The target was the ribonuclease P protein component from Treponema.

Target sequence: MAASRVSSRCSTVRVTFDACERLRGSCRVRAVFKQGRRFCYGRACLFVLPNGCTCSRFLATFRRGYGKAVARNRARRLSKEAYRALKSSLVPGFDLVLLVSVVEDSLAAYQRLLCVLCDRARLFSEFTAERQE

Starting minibinder sequence: QLSEEQMERRLKIAYKIFDSMLKAHGKKSEELLKKARKEMYEIAKKLKGPSEFHKLFEVIFKFL

Here is the predicted structure of the unmutated complex.
Amino acid sequence: MAASRVSSRCSTVRVTFDACERLRGSCRVRAVFKQGRRFCYGRACLFVLPNGCTCSRFLATFRRGYGKAVARNRARRLSKEAYRALKSSLVPGFDLVLLVSVVEDSLAAYQRLLCVLCDRARLFSEFTAERQE
Amino acid sequence: QLSEEQMERRLKIAYKIFDSMLKAHGKKSEELLKKARKEMYEIAKKLKGPSEFHKLFEVIFKFL
Repeated sequence: MAASRVSSRCSTVRVTFDACERLRGSCRVRAVFKQGRRFCYGRACLFVLPNGCTCSRFLATFRRGYGKAVARNRARRLSKEAYRALKSSLVPGFDLVLLVSVVEDSLAAYQRLLCVLCDRARLFSEFTAERQE
Repeated sequence: QLSEEQMERRLKIAYKIFDSMLKAHGKKSEELLKKARKEMYEIAKKLKGPSEFHKLFEVIFKFL
């Protein structure tokens, strides 16, 4: 009984890997779609919602009929790599959902896409100072 | 016209993005930045407002 009652209050998930950077849970994803600000470029949209946490969380998702599982898995890896390359330049504390309909299957294409969308969402950290002016 | 401070902020962001994106491709970002710096500066001088920041990304994309 005591061993099964070890705290399940998030600490286990945080300890095992980069859980704080992964957006999880259908309820949270739905909240981002419903309440988040929407920014689009080409055939993709970025939804942005403050999360009240110290780190941002990212998820790439796809419209129905995007492709087969192999194509989706590759696109998730590329989008995550592209996000990882940008995240140190972004204001933290947001949940980010990238909804993809069509994007060229390359790292450079996802880097361009996220660069433009994050700029439109004013997520680059140096712009925060200009907002106050 | 952007102030000198606004221009410097945009350049700082662009240099940081250049470095991280090129490193993700395994490229020597410091060497390539030397080649791109003048072009980025000339573009930054001509920016008229925040809606034109994306023009600096076009320089970065040339090196990807």

All structures and binding effects described here were computed predictions, not measurements.

The first candidate changed the binder by Gln6→Glu/Arg10→Thr/Ile13→Leu/Lys16→Arg, all in helix 1. Gln6 had grazed target Glu130, Arg10 had formed a salt bridge with it, Ile13 had rested against target Glu126, and Lys16 had hydrogen-bonded to the target's Ser88 backbone. Against the starting design, these changes were predicted to make a better binder. Glu6 met target Arg131, Thr10 met target Phe127, and Leu13 added target Ser89, while Arg16 lost the hydrogen bond. Broader packing may have outweighed the lost polar contacts. This candidate became the parent, the design on which further changes were made.

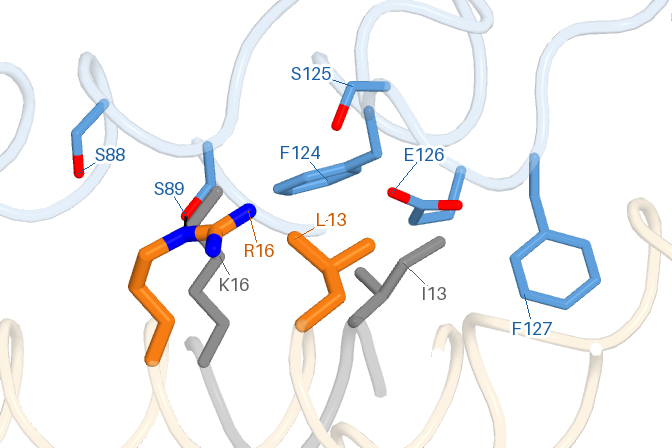
Ile13→Leu/Lys16→Arg near target Ser88, Ser89 and Glu126, with old side chains gray, new ones orange and target residues blue. These views use one predicted model apiece and draw its polar contacts as dashes; a bond that most other predictions lack is treated as absent in the text.

Next came Ser20→Tyr/Ala24→Gln/Pro50→Met/Phe53→Leu. Ser20 and, lightly, Ala24 had touched target Ala85, while loop residue Pro50 met target Phe127 and Phe53, in helix 3, met target Phe124 and Phe127. Predicted affinity decreased relative to the parent. Gln24 hydrogen-bonded to target Glu81 and Gln111, but Leu53 lost target Phe124 and binder Met21 lost its backbone hydrogen bond to Gln111. The new bonds apparently did not repay those losses.

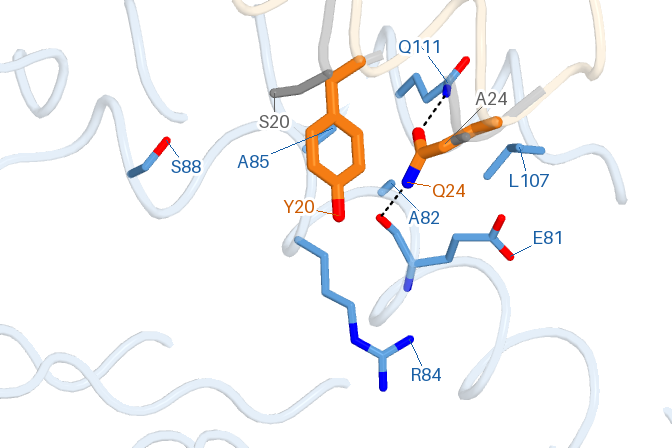
Ser20→Tyr/Ala24→Gln near target Glu81, Arg84, Ala85 and Gln111.

Ile17→Trp/Pro50→Tyr/His54→Lys/Phe61→Tyr altered Ile17, beside target Ser89 and Phe124, and Phe61, beside target Arg112 and Cys115. Pro50 had met target Phe127, and His54 had skimmed target Asp119. The modelled complex seemed far more loosely bound, with no reliable binding arrangement. Tryptophan may have crowded position 17, though its effect was not isolated.

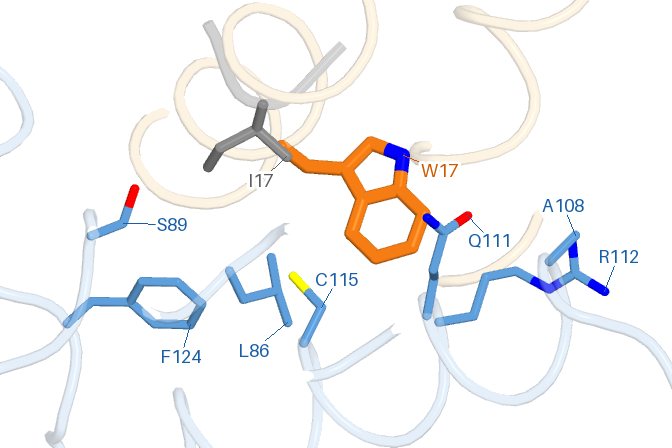
Ile17→Trp with target Leu86, Ser89, Cys115 and Phe124.

In Leu13→Asn/Leu64→Tyr, the first leucine had contacted target Ser89 and Glu126, and the second, at the binder's C-terminus, target Ala108 and Gln111. The computed verdict on binding was much worse. The binder could not be placed with confidence, perhaps because a polar amide and a bulky ring were poor substitutes for aliphatic packing.

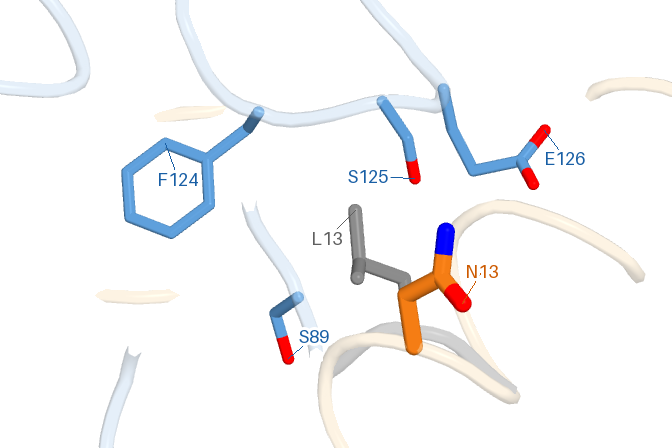
Leu13→Asn overlaid on the parent's pose, near target Ser89, Phe124 and Glu126.

The binder was then changed by Thr10→Ala/Ser20→Asn, at positions touching target Phe127 and Ala85, respectively. What followed was a predicted impairment of binding. Asn20 hydrogen-bonded to target Ser88 and the Ala85 backbone, but binder Ile17 left target Ser89 and binder Leu64 lost its packing. Exposed hydrogen bonds compete with water, so these may have added little.

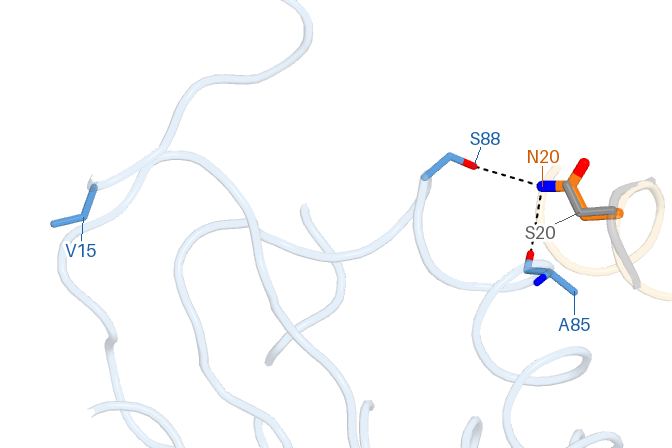
Ser20→Asn with target Val15, Ala85 and Ser88.

Arg9→Tyr/Ala24→Phe/Gly49→Ala/His54→Tyr replaced an arginine salt-bridged to target Glu126, though close to the like-charged target Arg131. The other three residues had made only glancing contacts. Compared with the parent, this was predicted to be a far poorer binder, and no dependable pose emerged. Losing the salt bridge or crowding position 24 could have contributed.

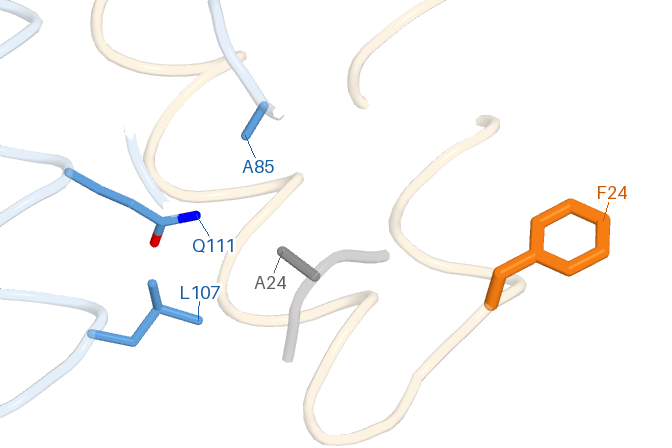
Ala24→Phe overlaid on the parent's pose, near target Ala85, Leu107 and Gln111.

For Leu13→Gly/Arg16→Gln, the leucine had lain against target Ser89 and Glu126, and the arginine had brushed target Ser88 and Ser89. Computed affinity fell below the parent's. Both new residues made only faint contacts, and binder Leu64 lost its packing, although binder Ile17 and Phe57 gained target Phe127. Glycine probably left a gap and may have destabilized helix 1.

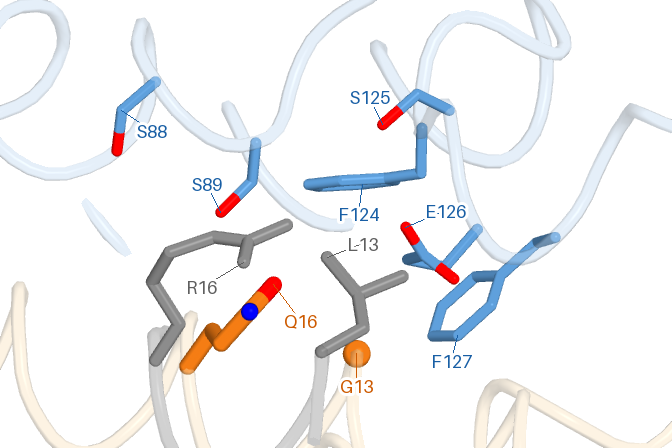
Leu13→Gly/Arg16→Gln near target Ser89, Glu126 and Phe127.

Ser20→Asn/Met21→Leu changed neighbors in helix 1. Ser20 had touched target Ala85, while Met21 sat among target Leu86, Gln111 and Cys115, its backbone hydrogen-bonded to Gln111. The modelled complex seemed about as tightly bound, and the parent was retained. Asn20 bonded to target Ser88, and Leu21 kept methionine's contacts except Cys115. Either both changes were nearly neutral or their effects cancelled.

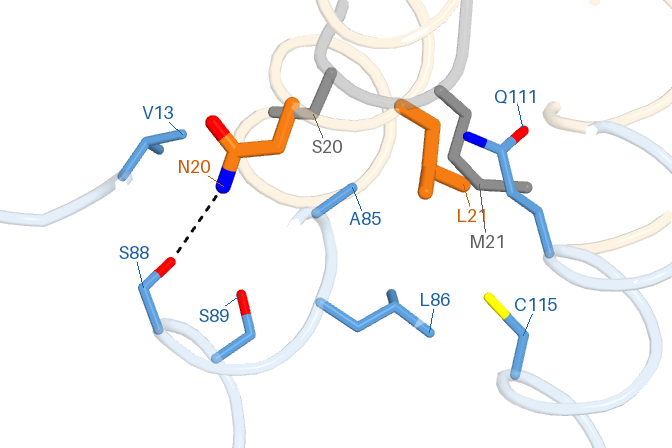
Ser20→Asn/Met21→Leu near target Leu86, Ser88, Gln111 and Cys115.

Ser20→Trp/Phe61→Trp put tryptophans where serine had met target Ala85 and phenylalanine had met target Arg112 and Cys115. Predicted binding worsened greatly. There was no trustworthy pose to inspect, but one or both sites plausibly lacked room for an indole ring.

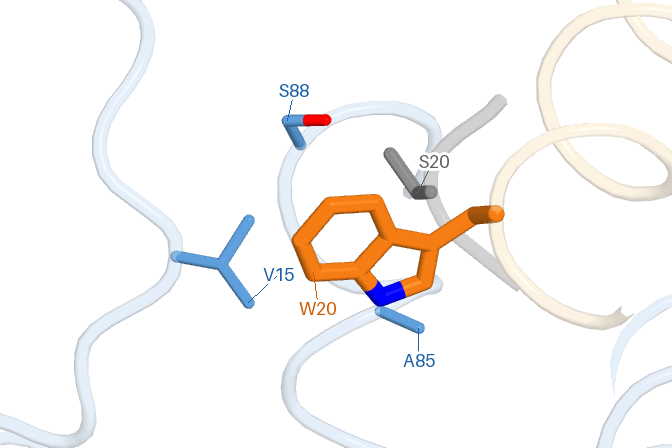
Ser20→Trp with target Val15, Ala85 and Ser88.

The next candidate carried Met21→Trp/Ser51→Asp/Phe53→Ser/Leu64→Ile. Met21 and Leu64 had both contacted target Gln111, Ser51 had grazed target Arg122, and Phe53 had leaned on target Phe124 and Phe127. A severe impairment of binding followed in the prediction, which left the binder's placement uncertain. Excess bulk at 21 and lost aromatic packing at 53 were possible causes.

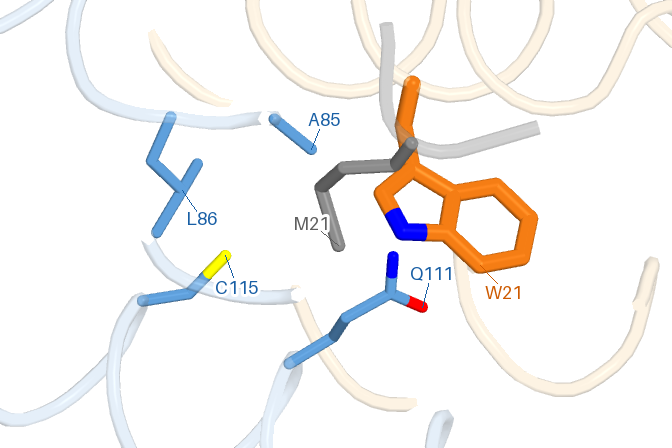
Met21→Trp with target Ala85, Leu86, Gln111 and Cys115.

In Thr10→Ile/Leu13→Ser/Met21→Ser/Phe61→Glu, Thr10 had touched target Phe127, Leu13 had touched target Ser89 and Glu126, and Met21 and Phe61 had shared target Cys115. These changes were predicted to leave a much poorer binder than the parent, without a well-defined complex. Making three hydrophobic contact residues polar or charged probably removed too much nonpolar surface.

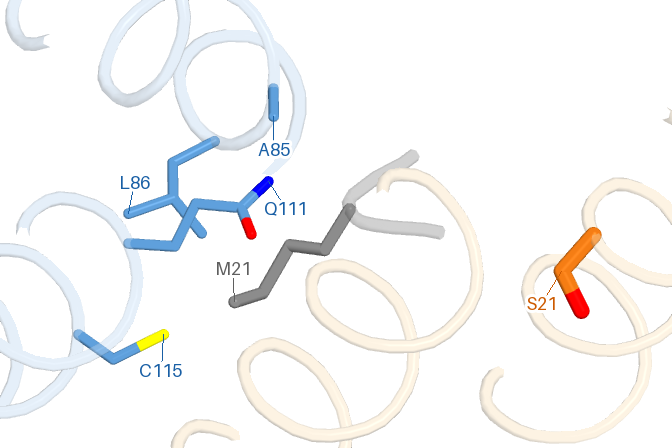
Met21→Ser overlaid on the parent's pose, near target Leu86, Gln111 and Cys115.

Arg16→Val/Phe53→Leu exchanged an arginine at the fringe of target Ser88 and Ser89 and a ring lying against target Phe124 and Phe127. Expected affinity decreased relative to the parent. Leu53 still reached both phenylalanines, and binder Glu58 gained a salt bridge to target Arg112, so the contacts did not explain the decline. Valine's low helix propensity was one possibility.

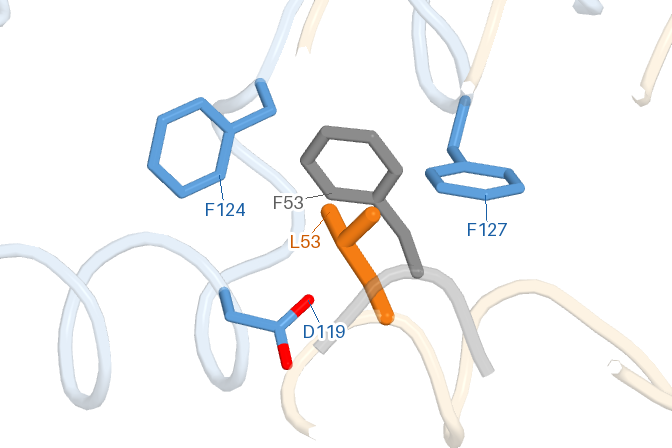
Phe53→Leu with target Asp119, Phe124 and Phe127.

Before Ala24→Tyr/Phe61→Ile, the alanine had lightly touched target Ala85, Leu107 and Gln111, and the phenylalanine had covered target Arg112 and Cys115. With these changes, the modelled complex seemed far looser. The pose shifted, with Tyr24 against target Arg84 and Ala85 and Ile61 against target Ala108 and Gln111. Binder Met21 lost its backbone hydrogen bond, suggesting that helix 1 had been unseated.

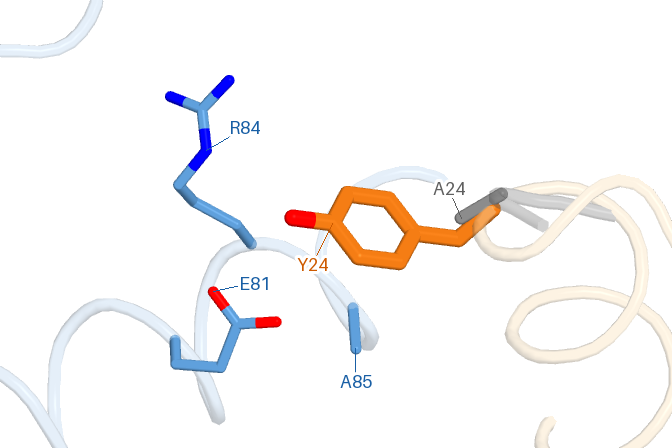
Ala24→Tyr near target Glu81, Arg84 and Ala85, with the parent overlaid on the candidate's pose.

Met21→Leu/His54→Ser revisited the methionine among target Leu86, Gln111 and Cys115, along with the histidine skimming target Asp119. Predicted binding improved, and this candidate became the parent. Leu21 retained target Leu86 and Gln111, including the backbone hydrogen bond, while Ser54 remained peripheral. Some packing was lost, so the contacts offered no clear explanation. Leucine's lower flexibility might have helped, but neither change was tested alone.

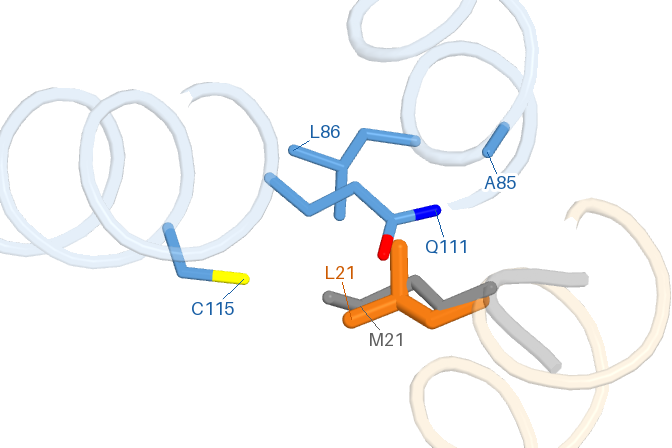
Met21→Leu with target Ala85, Leu86, Gln111 and Cys115.

The new parent received Arg9→Tyr/Pro50→Ile/Phe57→Tyr/Leu64→Thr. Arg9 had paired with target Glu126, Pro50 had met target Phe127 and Glu130, Phe57 had nestled among target Cys115, Asp119 and Phe124, and Leu64 had touched target Gln111. The computed result was a large impairment of binding, with no credible pose. Burying a hydroxyl at 57 or removing the salt bridge may have been costly.

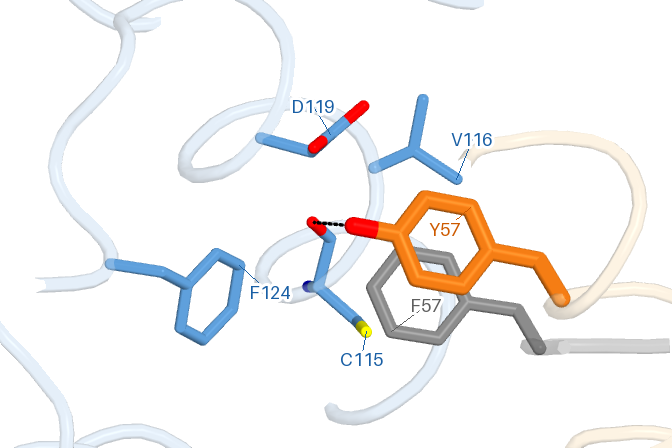
Phe57→Tyr with target Cys115, Val116, Asp119 and Phe124.

Arg16→Gly/Pro50→Val/Phe57→Arg/Phe61→Leu replaced both helix 3 rings around target Cys115, the proline beside target Phe127 and Glu130, and the arginine near target Ser88. Against the parent, it was predicted to be a far weaker binder. Its position on the target was unresolved. Although target Asp119 lay nearby, a charge at 57 probably suited this largely nonpolar site poorly.

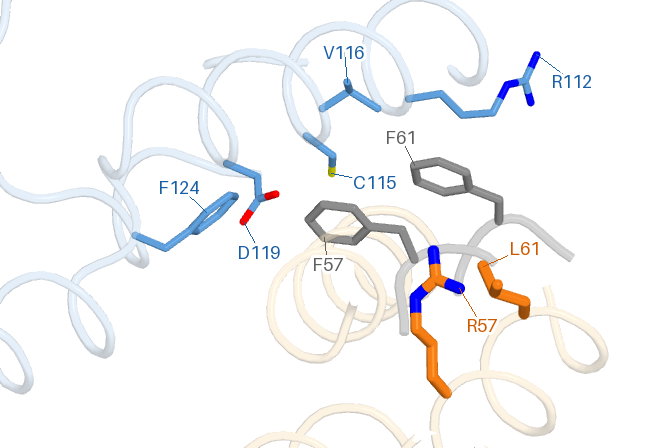
Phe57→Arg/Phe61→Leu overlaid on the parent's pose, near target Arg112, Cys115, Asp119 and Phe124.

In Thr10→Arg/Tyr15→Phe/Ala24→Ser/His25→Asn, only His25 had been firmly engaged, lying against target Leu107 and Ala108 and hydrogen-bonding to target Gln111. Predicted affinity dropped far below the parent's. Asn25 kept that bond but lost Ala108, and Arg10 found no steady partner. Binder Leu13 lost target Glu126 and Phe127, and binder Leu21 lost its backbone hydrogen bond, suggesting a poorer fit along helix 1.

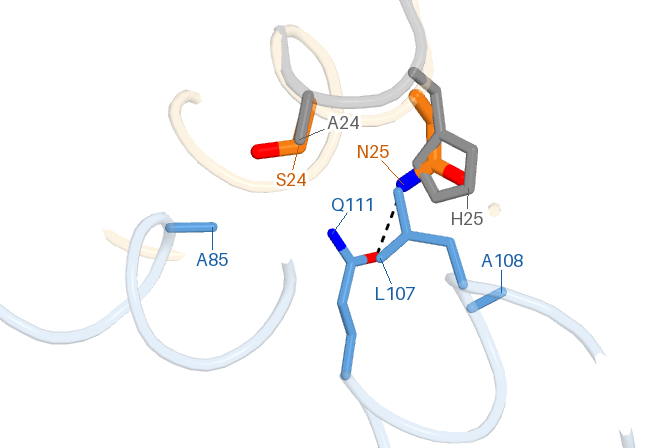
Ala24→Ser/His25→Asn near target Ala85, Leu107, Ala108 and Gln111.

Leu13→Arg/Ile17→Met/Phe53→Ile/Phe61→Glu altered three residues that together covered target Phe124 and Phe127, plus the ring against target Arg112, Cys115 and Val116. The modelled complex seemed much more loosely bound, and its geometry was unreliable. Charges at 13 and 61 likely disrupted hydrophobic packing, despite oppositely charged target residues nearby.

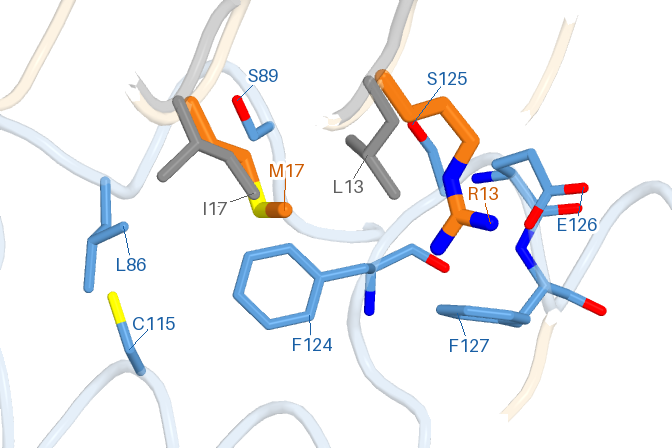
Leu13→Arg/Ile17→Met overlaid on the parent's pose, near target Phe124, Glu126 and Phe127.

Gln1→Pro/Ser20→Asn changed the N-terminal residue, which had no steady target contact, and a serine grazing target Ala85. The computed verdict on binding was worse. Asn20 again hydrogen-bonded to target Ser88, but binder Leu13 and Phe53 both lost target Phe127. Every candidate containing Asn20 had lost some packing elsewhere, hinting that this bond came at a price.

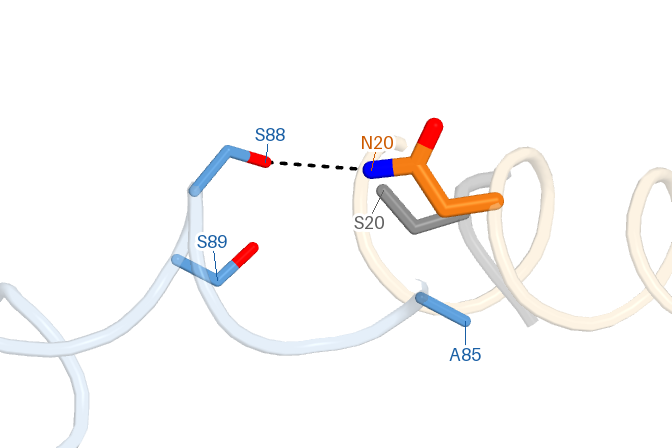
Ser20→Asn with target Ala85, Ser88 and Ser89.

The best design overall carried Gln6→Glu/Arg10→Thr/Ile13→Leu/Lys16→Arg/Met21→Leu/His54→Ser. It was predicted to bind far better than the start, with a confidently modelled interface.

Final sequence: QLSEEEMERTLKLAYRIFDSLLKAHGKKSEELLKKARKEMYEIAKKLKGPSEFSKLFEVIFKFL

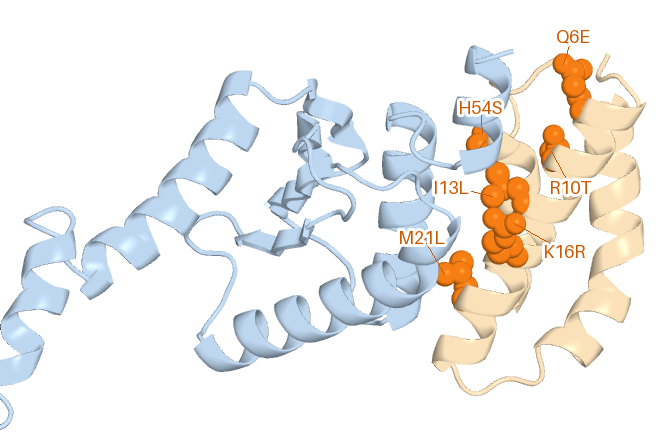
The final complex, with the target pale blue, the binder pale orange and side chains that differ from the start as orange spheres.

The predictions favored a mostly hydrophobic binder face with a few polar anchors. On helix 1, that meant aliphatic Leu13 and Ile17 against target Phe124, and Leu21 against target Leu86. Binder Arg9 supplied a salt bridge to target Glu126, while binder His25 and the Leu21 backbone hydrogen-bonded to target Gln111. On helix 3, the favored side chains were phenylalanines: Phe53 against target Phe127, Phe57 against target Cys115, Asp119 and Phe124, and Phe61 against target Arg112, Cys115 and Val116. Binder Pro50 and Leu64 added nonpolar packing at either end.

The predictions disfavored candidates with large aromatics at binder positions 17, 20, 21 or 24, glycine or polar residues at 13, or replacements for those three phenylalanines. Because changes always came in groups, these preferences remained inferences. Extra hydrogen bonds from positions 20 and 24 never accompanied a predicted gain, so the favored design kept small residues there and preserved the hydrophobic face.